Mutating an antibody Fv against a bacterial CoA-binding domain protein

The target was a bacterial CoA-binding domain-containing protein, possibly just one domain of it. The site combined a helix face, nearby loops and strands whose backbones could pair with an antibody loop.

Target sequence: MAILIDETKRVLVQGITGREGRARTKLMREYGTNVVAGVTPGKAGQTVLGVRVFNTPQDAVKAVGSIDISVLFVPADWD

Starting Fv: VH: EVQLVESGGGLVQPGGSLRLSCAASGFTTSVSSYHWVRQAPGKGLEWVASIFTKTGRASYADSVKGRFTISADTSKNTAYLQMNSLRAEDTAVYYCARLAFGVVTESLRLKIDFYWGQGTLVTVSS VL: DIQMTQSPSSLSASVGDRVTITCRASQSDSWDFAWYQQKPGKAPKLLIYSVSYLESGVPSRFSGSRSGTDFTLTISSLQPEDFATYYCQQFEVGLGITFGQGTKVEIK

Predicted starting complex, target first:
Amino acid sequence: MAILIDETKRVLVQGITGREGRARTKLMREYGTNVVAGVTPGKAGQTVLGVRVFNTPQDAVKAVGSIDISVLFVPADWD
Amino acid sequence: EVQLVESGGGLVQPGGSLRLSCAASGFTTSVSSYHWVRQAPGKGLEWVASIFTKTGRASYADSVKGRFTISADTSKNTAYLQMNSLRAEDTAVYYCARLAFGVVTESLRLKIDFYWGQGTLVTVSS
Amino acid sequence: DIQMTQSPSSLSASVGDRVTITCRASQSDSWDFAWYQQKPGKAPKLLIYSVSYLESGVPSRFSGSRSGTDFTLTISSLQPEDFATYYCQQFEVGLGITFGQGTKVEIK
Repeated sequence: MAILIDETKRVLVQGITGREGRARTKLMREYGTNVVAGVTPGKAGQTVLGVRVFNTPQDAVKAVGSIDISVLFVPADWD
Repeated sequence: EVQLVESGGGLVQPGGSLRLSCAASGFTTSVSSYHWVRQAPGKGLEWVASIFTKTGRASYADSVKGRFTISADTSKNTAYLQMNSLRAEDTAVYYCARLAFGVVTESLRLKIDFYWGQGTLVTVSS
Repeated sequence: DIQMTQSPSSLSASVGDRVTITCRASQSDSWDFAWYQQKPGKAPKLLIYSVSYLESGVPSRFSGSRSGTDFTLTISSLQPEDFATYYCQQFEVGLGITFGQGTKVEIK
């Protein structure tokens, strides 16, 4: 089951710093999705396309407030 | 539930103009991206133009650049394709597609959906 | 620009056959990659999204996979309703949609 993302939803992107995460964040922002924070463990302090990156979802919530939807990008390949 | 309906197709002489419409209904989003894709008789799918309604940014295939203009009216949930200087090779069924994002609740993965209309036929012939 | 090379352009198969269709992308970027089925006179129908996930209502005989820049659609046991043309599709951020050339699957 999929829940539609509209422009009123505050979105957290997990795995934002990977190739897929960067690409999908760029698409989401061009589309008009409200991406308020990213999470990648060990990458706090970075930004991706203007989105602040945190080590944990809890850190992100403390900094940016409520999150309505979380999106996860997992590297797919194991060549 | 969600639906896209293309209209405005028809028969036109070379050098003529047509304006296609794509009316969207049942979507909860007011922003989106719209895409026109055409298919000439017996041929494959060819992307024509796209617009992101948030920014108004549009892009075009080289084959139509300078002749076609994509636009959108978000208040009407409708996209348009203005086609000028039509040529015989523009003859095709024109599909509208609209992007929608979802999240799969079980996995939290992004699902990128394109919703398609049923197409409208454009015939460019003397 | 990303190029998509789909093969074969057509194939003939019998009901029950395993069918494999391949698309090769010129780059191994993080793309949204999908497979569509199209029957004459109809709009394309989504089969597989995000490389390997089945769309709702699509039979489990369809599967998608990736190895590097090679993307594969497999029909494990072809059925009469599967005779159609199949397209791979990429979506590049901020740009248009790229389709493969199509593969027509015909009854032998």

All structures and binding effects here were computed, and none was measured. Numbering runs sequentially along each chain rather than following an antibody scheme.

Step 1 combined heavy-chain S32Q and L108D. Ser32 rested against target Tyr31, and Leu108, in CDR-H3, paired backbones with target Leu72. The variant was predicted to bind worse, so the starting Fv remained the baseline. Both contacts survived and did not explain the drop, though a charge beside a hydrophobic strand may have been costly.

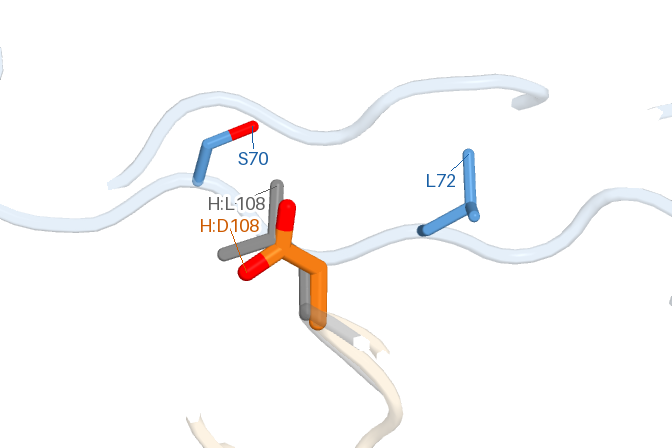
Heavy-chain L108D near target Ser70 and Leu72, with the old side chain gray, the new one orange and target residues blue. Each close-up shows one of several predicted models, with close polar atoms joined by dashes; the discussion ignores those that don't recur across predictions.

Step 2 made heavy-chain T29S and L110F. Thr29 touched target Asp6, while Leu110 sat against target Arg24, Met28 and Phe73. Relative to the baseline, the modelled interaction was stronger, and both mutations were carried forward. Ser29 kept its contact, and Phe110 additionally reached target Ile5 and Val71. The ring plausibly filled this hydrophobic patch better, although the two mutations were not separated.

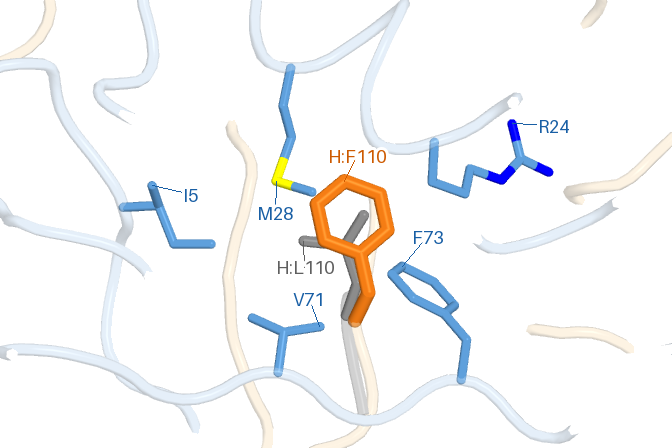
Heavy-chain L110F among target Ile5, Arg24, Met28, Val71 and Phe73.

Step 3 altered the heavy chain by V31I, L108G and F110Y. Val31 touched target Tyr31, Leu108 lay along the strand, and Phe110 occupied the hydrophobic patch. The predicted grip loosened greatly. No reliable bound structure emerged, so a buried tyrosine hydroxyl and a floppier loop were only suspects.

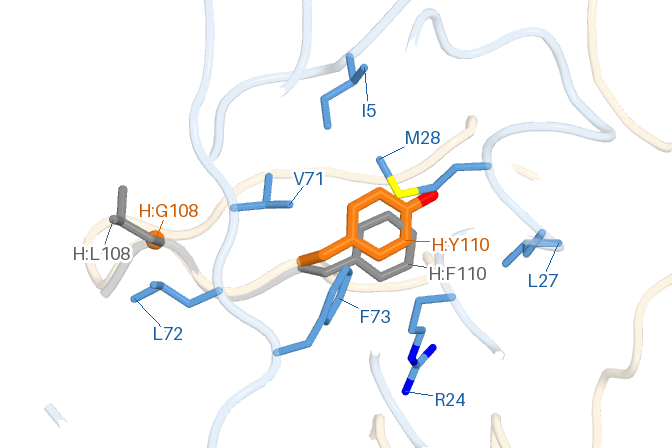
Heavy-chain F110Y and L108G with target Ile5, Met28, Val71, Leu72 and Phe73.

Step 4 swapped in heavy-chain L99P and V103L. Leu99 contacted target Tyr31, while Val103 paired backbones with target Ile3 and touched Ile69. The Fv ended up a weaker predicted binder. Leu103 reached target Val71, but Pro99 hardly met target Tyr31, and heavy-chain Phe101 and Phe110 lost target Ile5 and Val71 respectively. Either mutation could have shifted the loop.

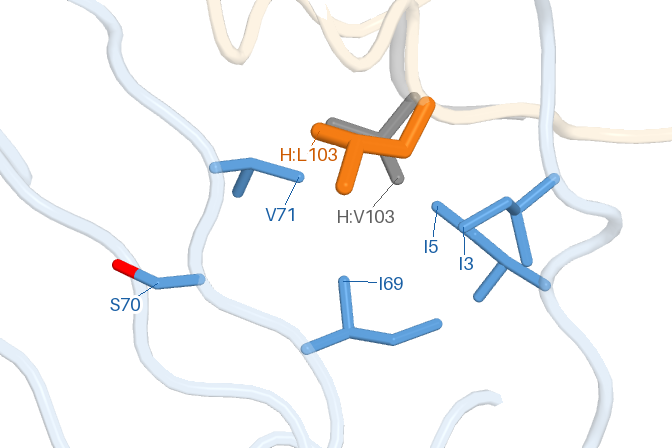
Heavy-chain V103L beside target Ile3, Ile69 and Val71.

Step 5 paired heavy-chain I112K with light-chain W31I. Ile112 grazed target Arg24 and Leu27, and Trp31 leaned on that arginine. The pair sharply weakened computed binding. Lys112 now contacted target Leu27, and Ile31 met target Glu20 and Arg24. A positive charge near the arginine may have outweighed these added contacts.

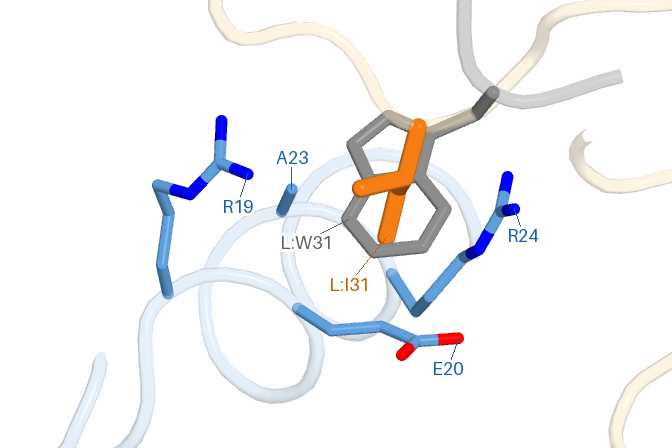
Light-chain W31I near target Glu20, Ala23 and Arg24.

Step 6 introduced heavy-chain F52Y, F101Y and G102D. Phe52 touched target Tyr31, Phe101 nestled among target Ile5, Leu27, Met28 and Tyr31, and Gly102 skimmed target Ile3 to Ile5. The expectation was much weaker binding. The complex could not be placed with confidence, though a hydroxyl might have suited the greasy surroundings of Phe101 poorly.

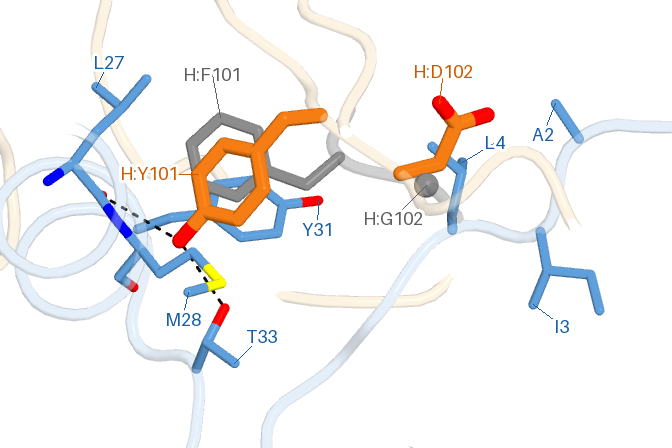
Heavy-chain F101Y and G102D with target Ile3, Leu4, Leu27, Met28 and Tyr31.

Step 7 tried heavy-chain G102E, E106D and L108G. Gly102 and Glu106 only brushed the target's N-terminal stretch, and Leu108 hydrogen-bonded to target Leu72. This variant was predicted to bind far worse. Glu102 gained contact with target Ala2, Ile3 and Leu4, Asp106 had no lasting partner, and Gly108 kept the backbone bond. The shorter acid or glycine's flexibility could have been responsible.

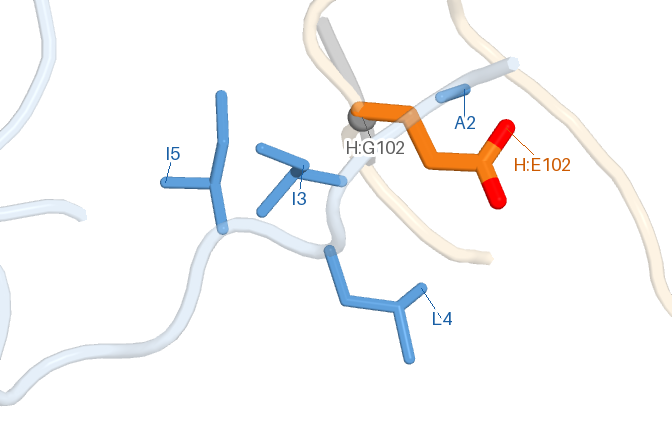
Heavy-chain G102E alongside target Ala2, Ile3, Leu4 and Ile5.

Step 8 combined heavy-chain K54R and G102E. Lys54 hydrogen-bonded to the backbone of target Glu30, and Gly102 had little contact. The computed interaction was stronger than the baseline's, and both mutations were kept. Arg54 preserved the bond, Glu102 again lay against target Ala2 to Leu4, and heavy-chain Glu106 bonded to the backbone of target Met1. Better strand coverage may have helped, which suggested that the previous loss involved the companions of G102E.

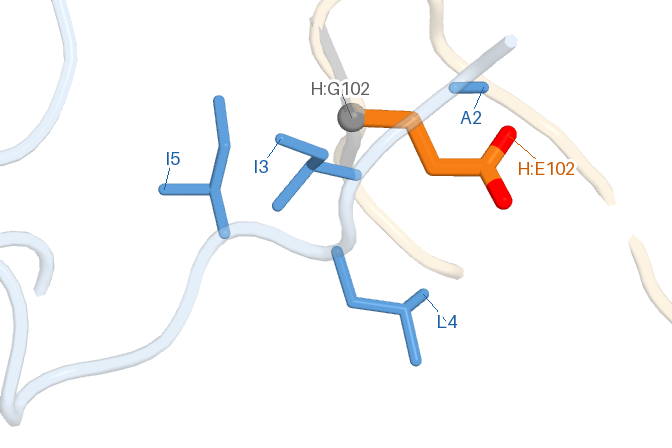
Heavy-chain G102E against target Ala2 through Ile5.

Step 9 changed the heavy chain by V103A and F110L. Val103 contacted target Ile69 and Val71, and Phe110 touched target Ile5, Arg24, Met28 and Phe73. The modelled grip became much looser. Ala103 retained its backbone bond but traded its side-chain partners for target Ile5, which Leu110 no longer reached. Shrinking both probably left the patch underfilled.

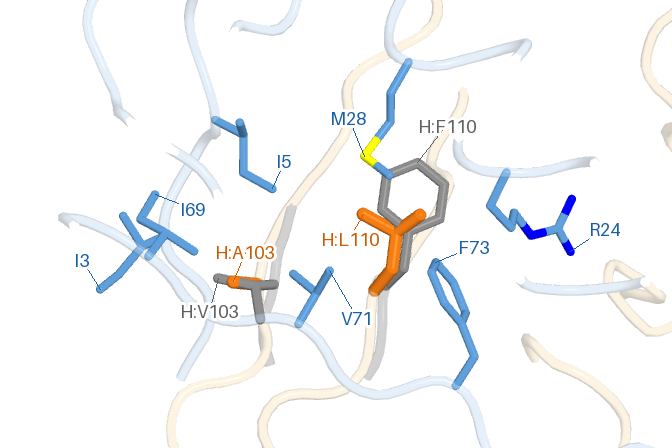
Heavy-chain V103A and F110L with target Ile5, Ile69, Val71 and Phe73.

Step 10 swapped in heavy-chain F110L and light-chain W31D, replacing rings that both touched target Arg24. The result was a weaker predicted binder. Leu110 again missed target Ile5, and Asp31 scarcely met the arginine despite its opposite charge. This was consistent with a preference for phenylalanine at heavy-chain 110.

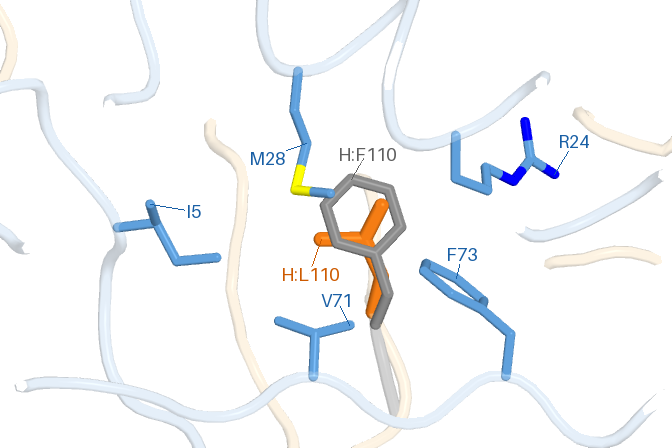
Heavy-chain F110L among target Ile5, Arg24, Met28 and Phe73.

Step 11 made heavy-chain S30N and F101H. Ser30 hydrogen-bonded to target Glu7, and Phe101 bridged target Ile5 and the helix. The mutations greatly weakened predicted binding. Asn30 lost those bonds, while His101 kept its backbone pairing and helix contacts but stopped packing against target Ile5. A smaller, more polar ring likely fitted this spot less well.

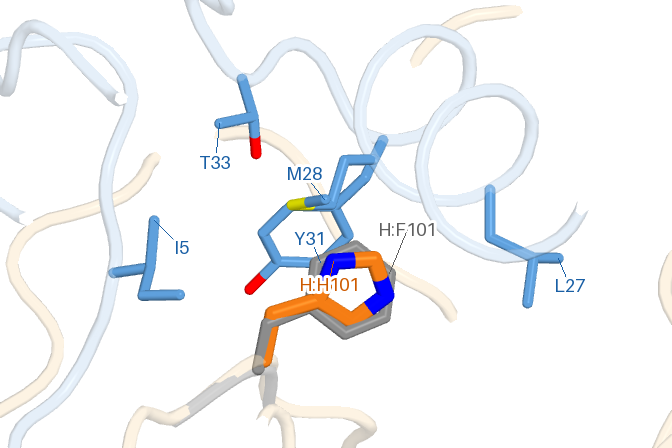
Heavy-chain F101H with target Ile5, Leu27, Met28 and Tyr31.

Step 12 introduced heavy-chain R54T, V103R and L108I. Arg54 bonded to target Glu30, Val103 touched target Ile69 and Val71, and Leu108 covered target Val71 and Leu72. Binding was expected to be far weaker. With no trustworthy model of the complex, my guess was that arginine at 103 brought too much bulk and charge to a hydrophobic position.

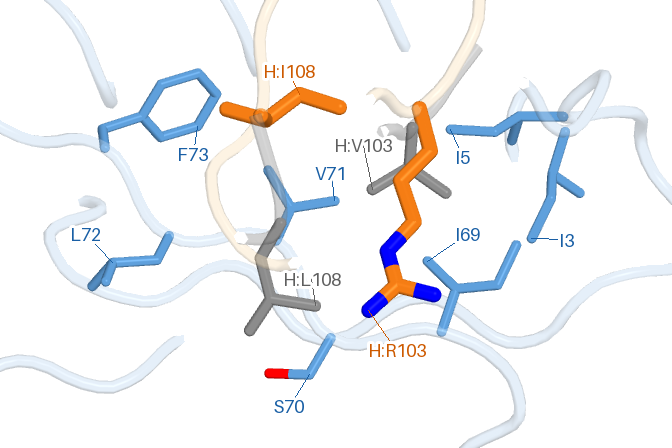
Heavy-chain V103R and L108I near target Ile3, Ile69, Val71 and Leu72.

Step 13 tried heavy-chain A100I and L108W. Ala100 barely reached target Leu4, and Leu108 rested on target Val71 and Leu72. The variant bound worse in the prediction. Ile100 made firmer contact with target Leu4, but Trp108 retained only its backbone bond, perhaps because the indole was too bulky to lie along the strand.

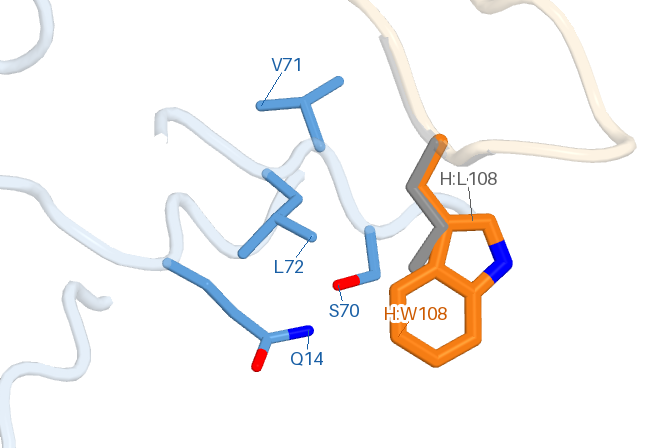
Heavy-chain L108W beside target Gln14, Ser70, Val71 and Leu72.

Step 14 combined heavy-chain V31L and Y115W. Val31 touched target Tyr31, and Tyr115 grazed target Leu4. Relative to the baseline, the modelled interaction weakened. Leu31 added target Asp6, Glu7 and Gly32, but Trp115 made no stable contact, and heavy-chain Thr28 and Ser33 lost hydrogen bonds to target Asp6 and Tyr31. The larger leucine may have displaced CDR-H1.

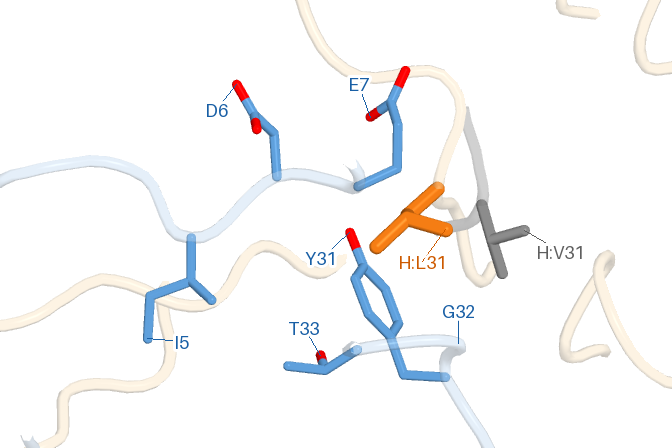
Heavy-chain V31L near target Asp6, Glu7, Tyr31 and Gly32.

Step 15 altered the heavy chain by G26N, S30N and L108E. Gly26 skimmed target Leu4, Ser30 bonded to target Glu7, and Leu108 covered target Val71 and Leu72. The predicted grip loosened. Neither asparagine held a contact, while Glu108 bonded to target Gln14 and touched Ser70. These gains apparently did not repay the lost packing and serine bonds.

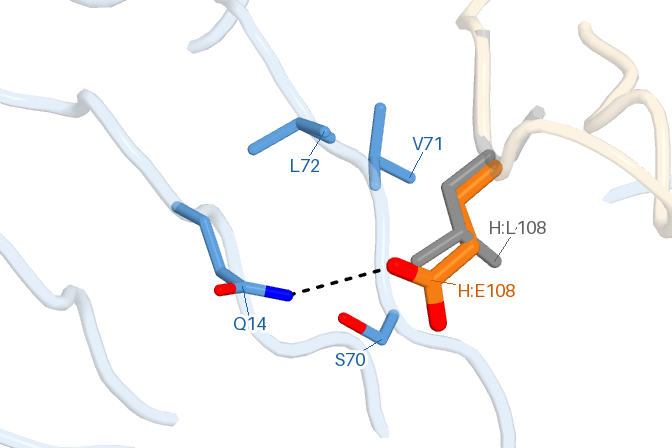
Heavy-chain L108E with target Gln14, Ser70, Val71 and Leu72.

Step 16 swapped in heavy-chain F52I with light-chain W31S and V93F. Phe52 touched target Tyr31, Trp31 lay on target Arg24, and Val93 met target Leu27 and Tyr31. The Fv ended up a stronger predicted binder and became the baseline. Ile52 contacted target Glu30 and Tyr31, Ser31 kept a backbone bond to target Arg24, and Phe93 spanned target Ala23, Arg24 and Leu27. Better helix coverage was a plausible reason, but no single mutation could be credited.

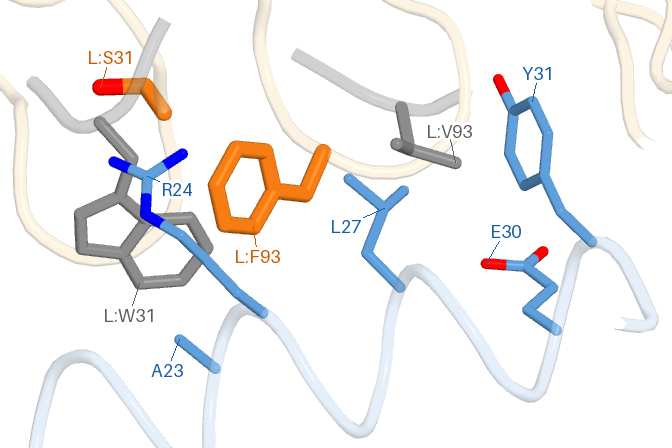
Light-chain V93F and W31S with target Ala23, Arg24 and Leu27.

Step 17 made heavy-chain L99V and L108G with light-chain S31F. Leu99 touched target Tyr31, Leu108 covered target Ser70 to Leu72, and Ser31 bonded to target Arg24. The combination weakened computed binding. Val99 kept its contact, but Gly108 held only the backbone bond and Phe31 lost the bond to the arginine. Either loss could have mattered.

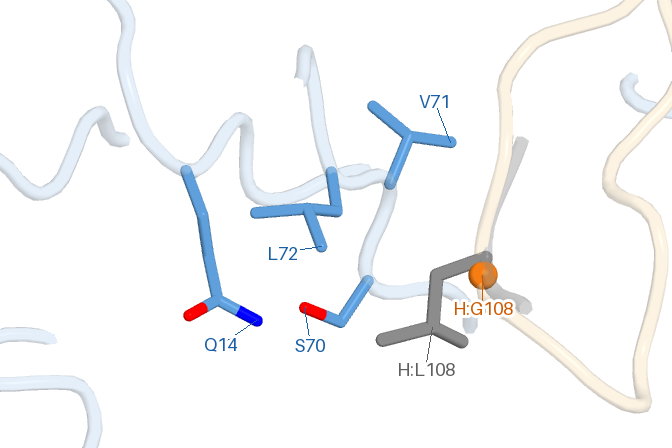
Heavy-chain L108G beside target Ser70, Val71 and Leu72.

The best design was the one from step 16, carrying heavy-chain T29S, F52I, K54R, G102E and L110F with light-chain W31S and V93F. It was predicted to bind far better than the starting Fv, through a confidently modelled interface.

Final Fv: VH: EVQLVESGGGLVQPGGSLRLSCAASGFTSSVSSYHWVRQAPGKGLEWVASIITRTGRASYADSVKGRFTISADTSKNTAYLQMNSLRAEDTAVYYCARLAFEVVTESLRFKIDFYWGQGTLVTVSS VL: DIQMTQSPSSLSASVGDRVTITCRASQSDSSDFAWYQQKPGKAPKLLIYSVSYLESGVPSRFSGSRSGTDFTLTISSLQPEDFATYYCQQFEFGLGITFGQGTKVEIK

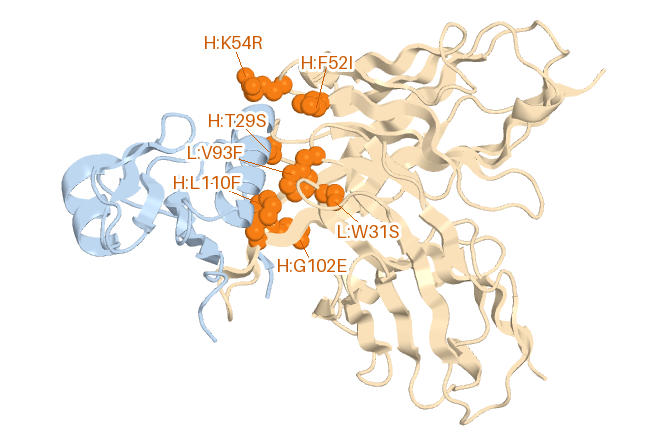
The final complex, with the target pale blue, the Fv pale orange and side chains that differ from the start as orange spheres.

Overall, the predictions favored a CDR-H3 that paired its backbone with the target, joining heavy-chain 101, 103, 105 and 108 to target Ile5, Ile3, Met1 and Leu72. Such bonds often survived in weaker predicted binders, so side-chain fit seemed to matter too. The preferred heavy-chain residues were phenylalanine at 101 and 110, valine at 103 and leucine at 108, with glutamate at 102 lying along the N-terminal strand.

Around that core, they favored hydrophobic cover of the helix by heavy-chain Ile52 and Leu99 and light-chain Phe93, plus small CDR-H1 serines bonding to target Glu7 and Tyr31. Salt bridges from heavy-chain Arg57 to target Glu30 and light-chain Asp32 to target Arg24 were present at the start and end, but were never mutated. The predictions disfavored variants that shrank the core or made it polar, replaced heavy-chain Leu108, or put a lysine near target Arg24. Because mutations always came in groups, each positional preference remained an inference.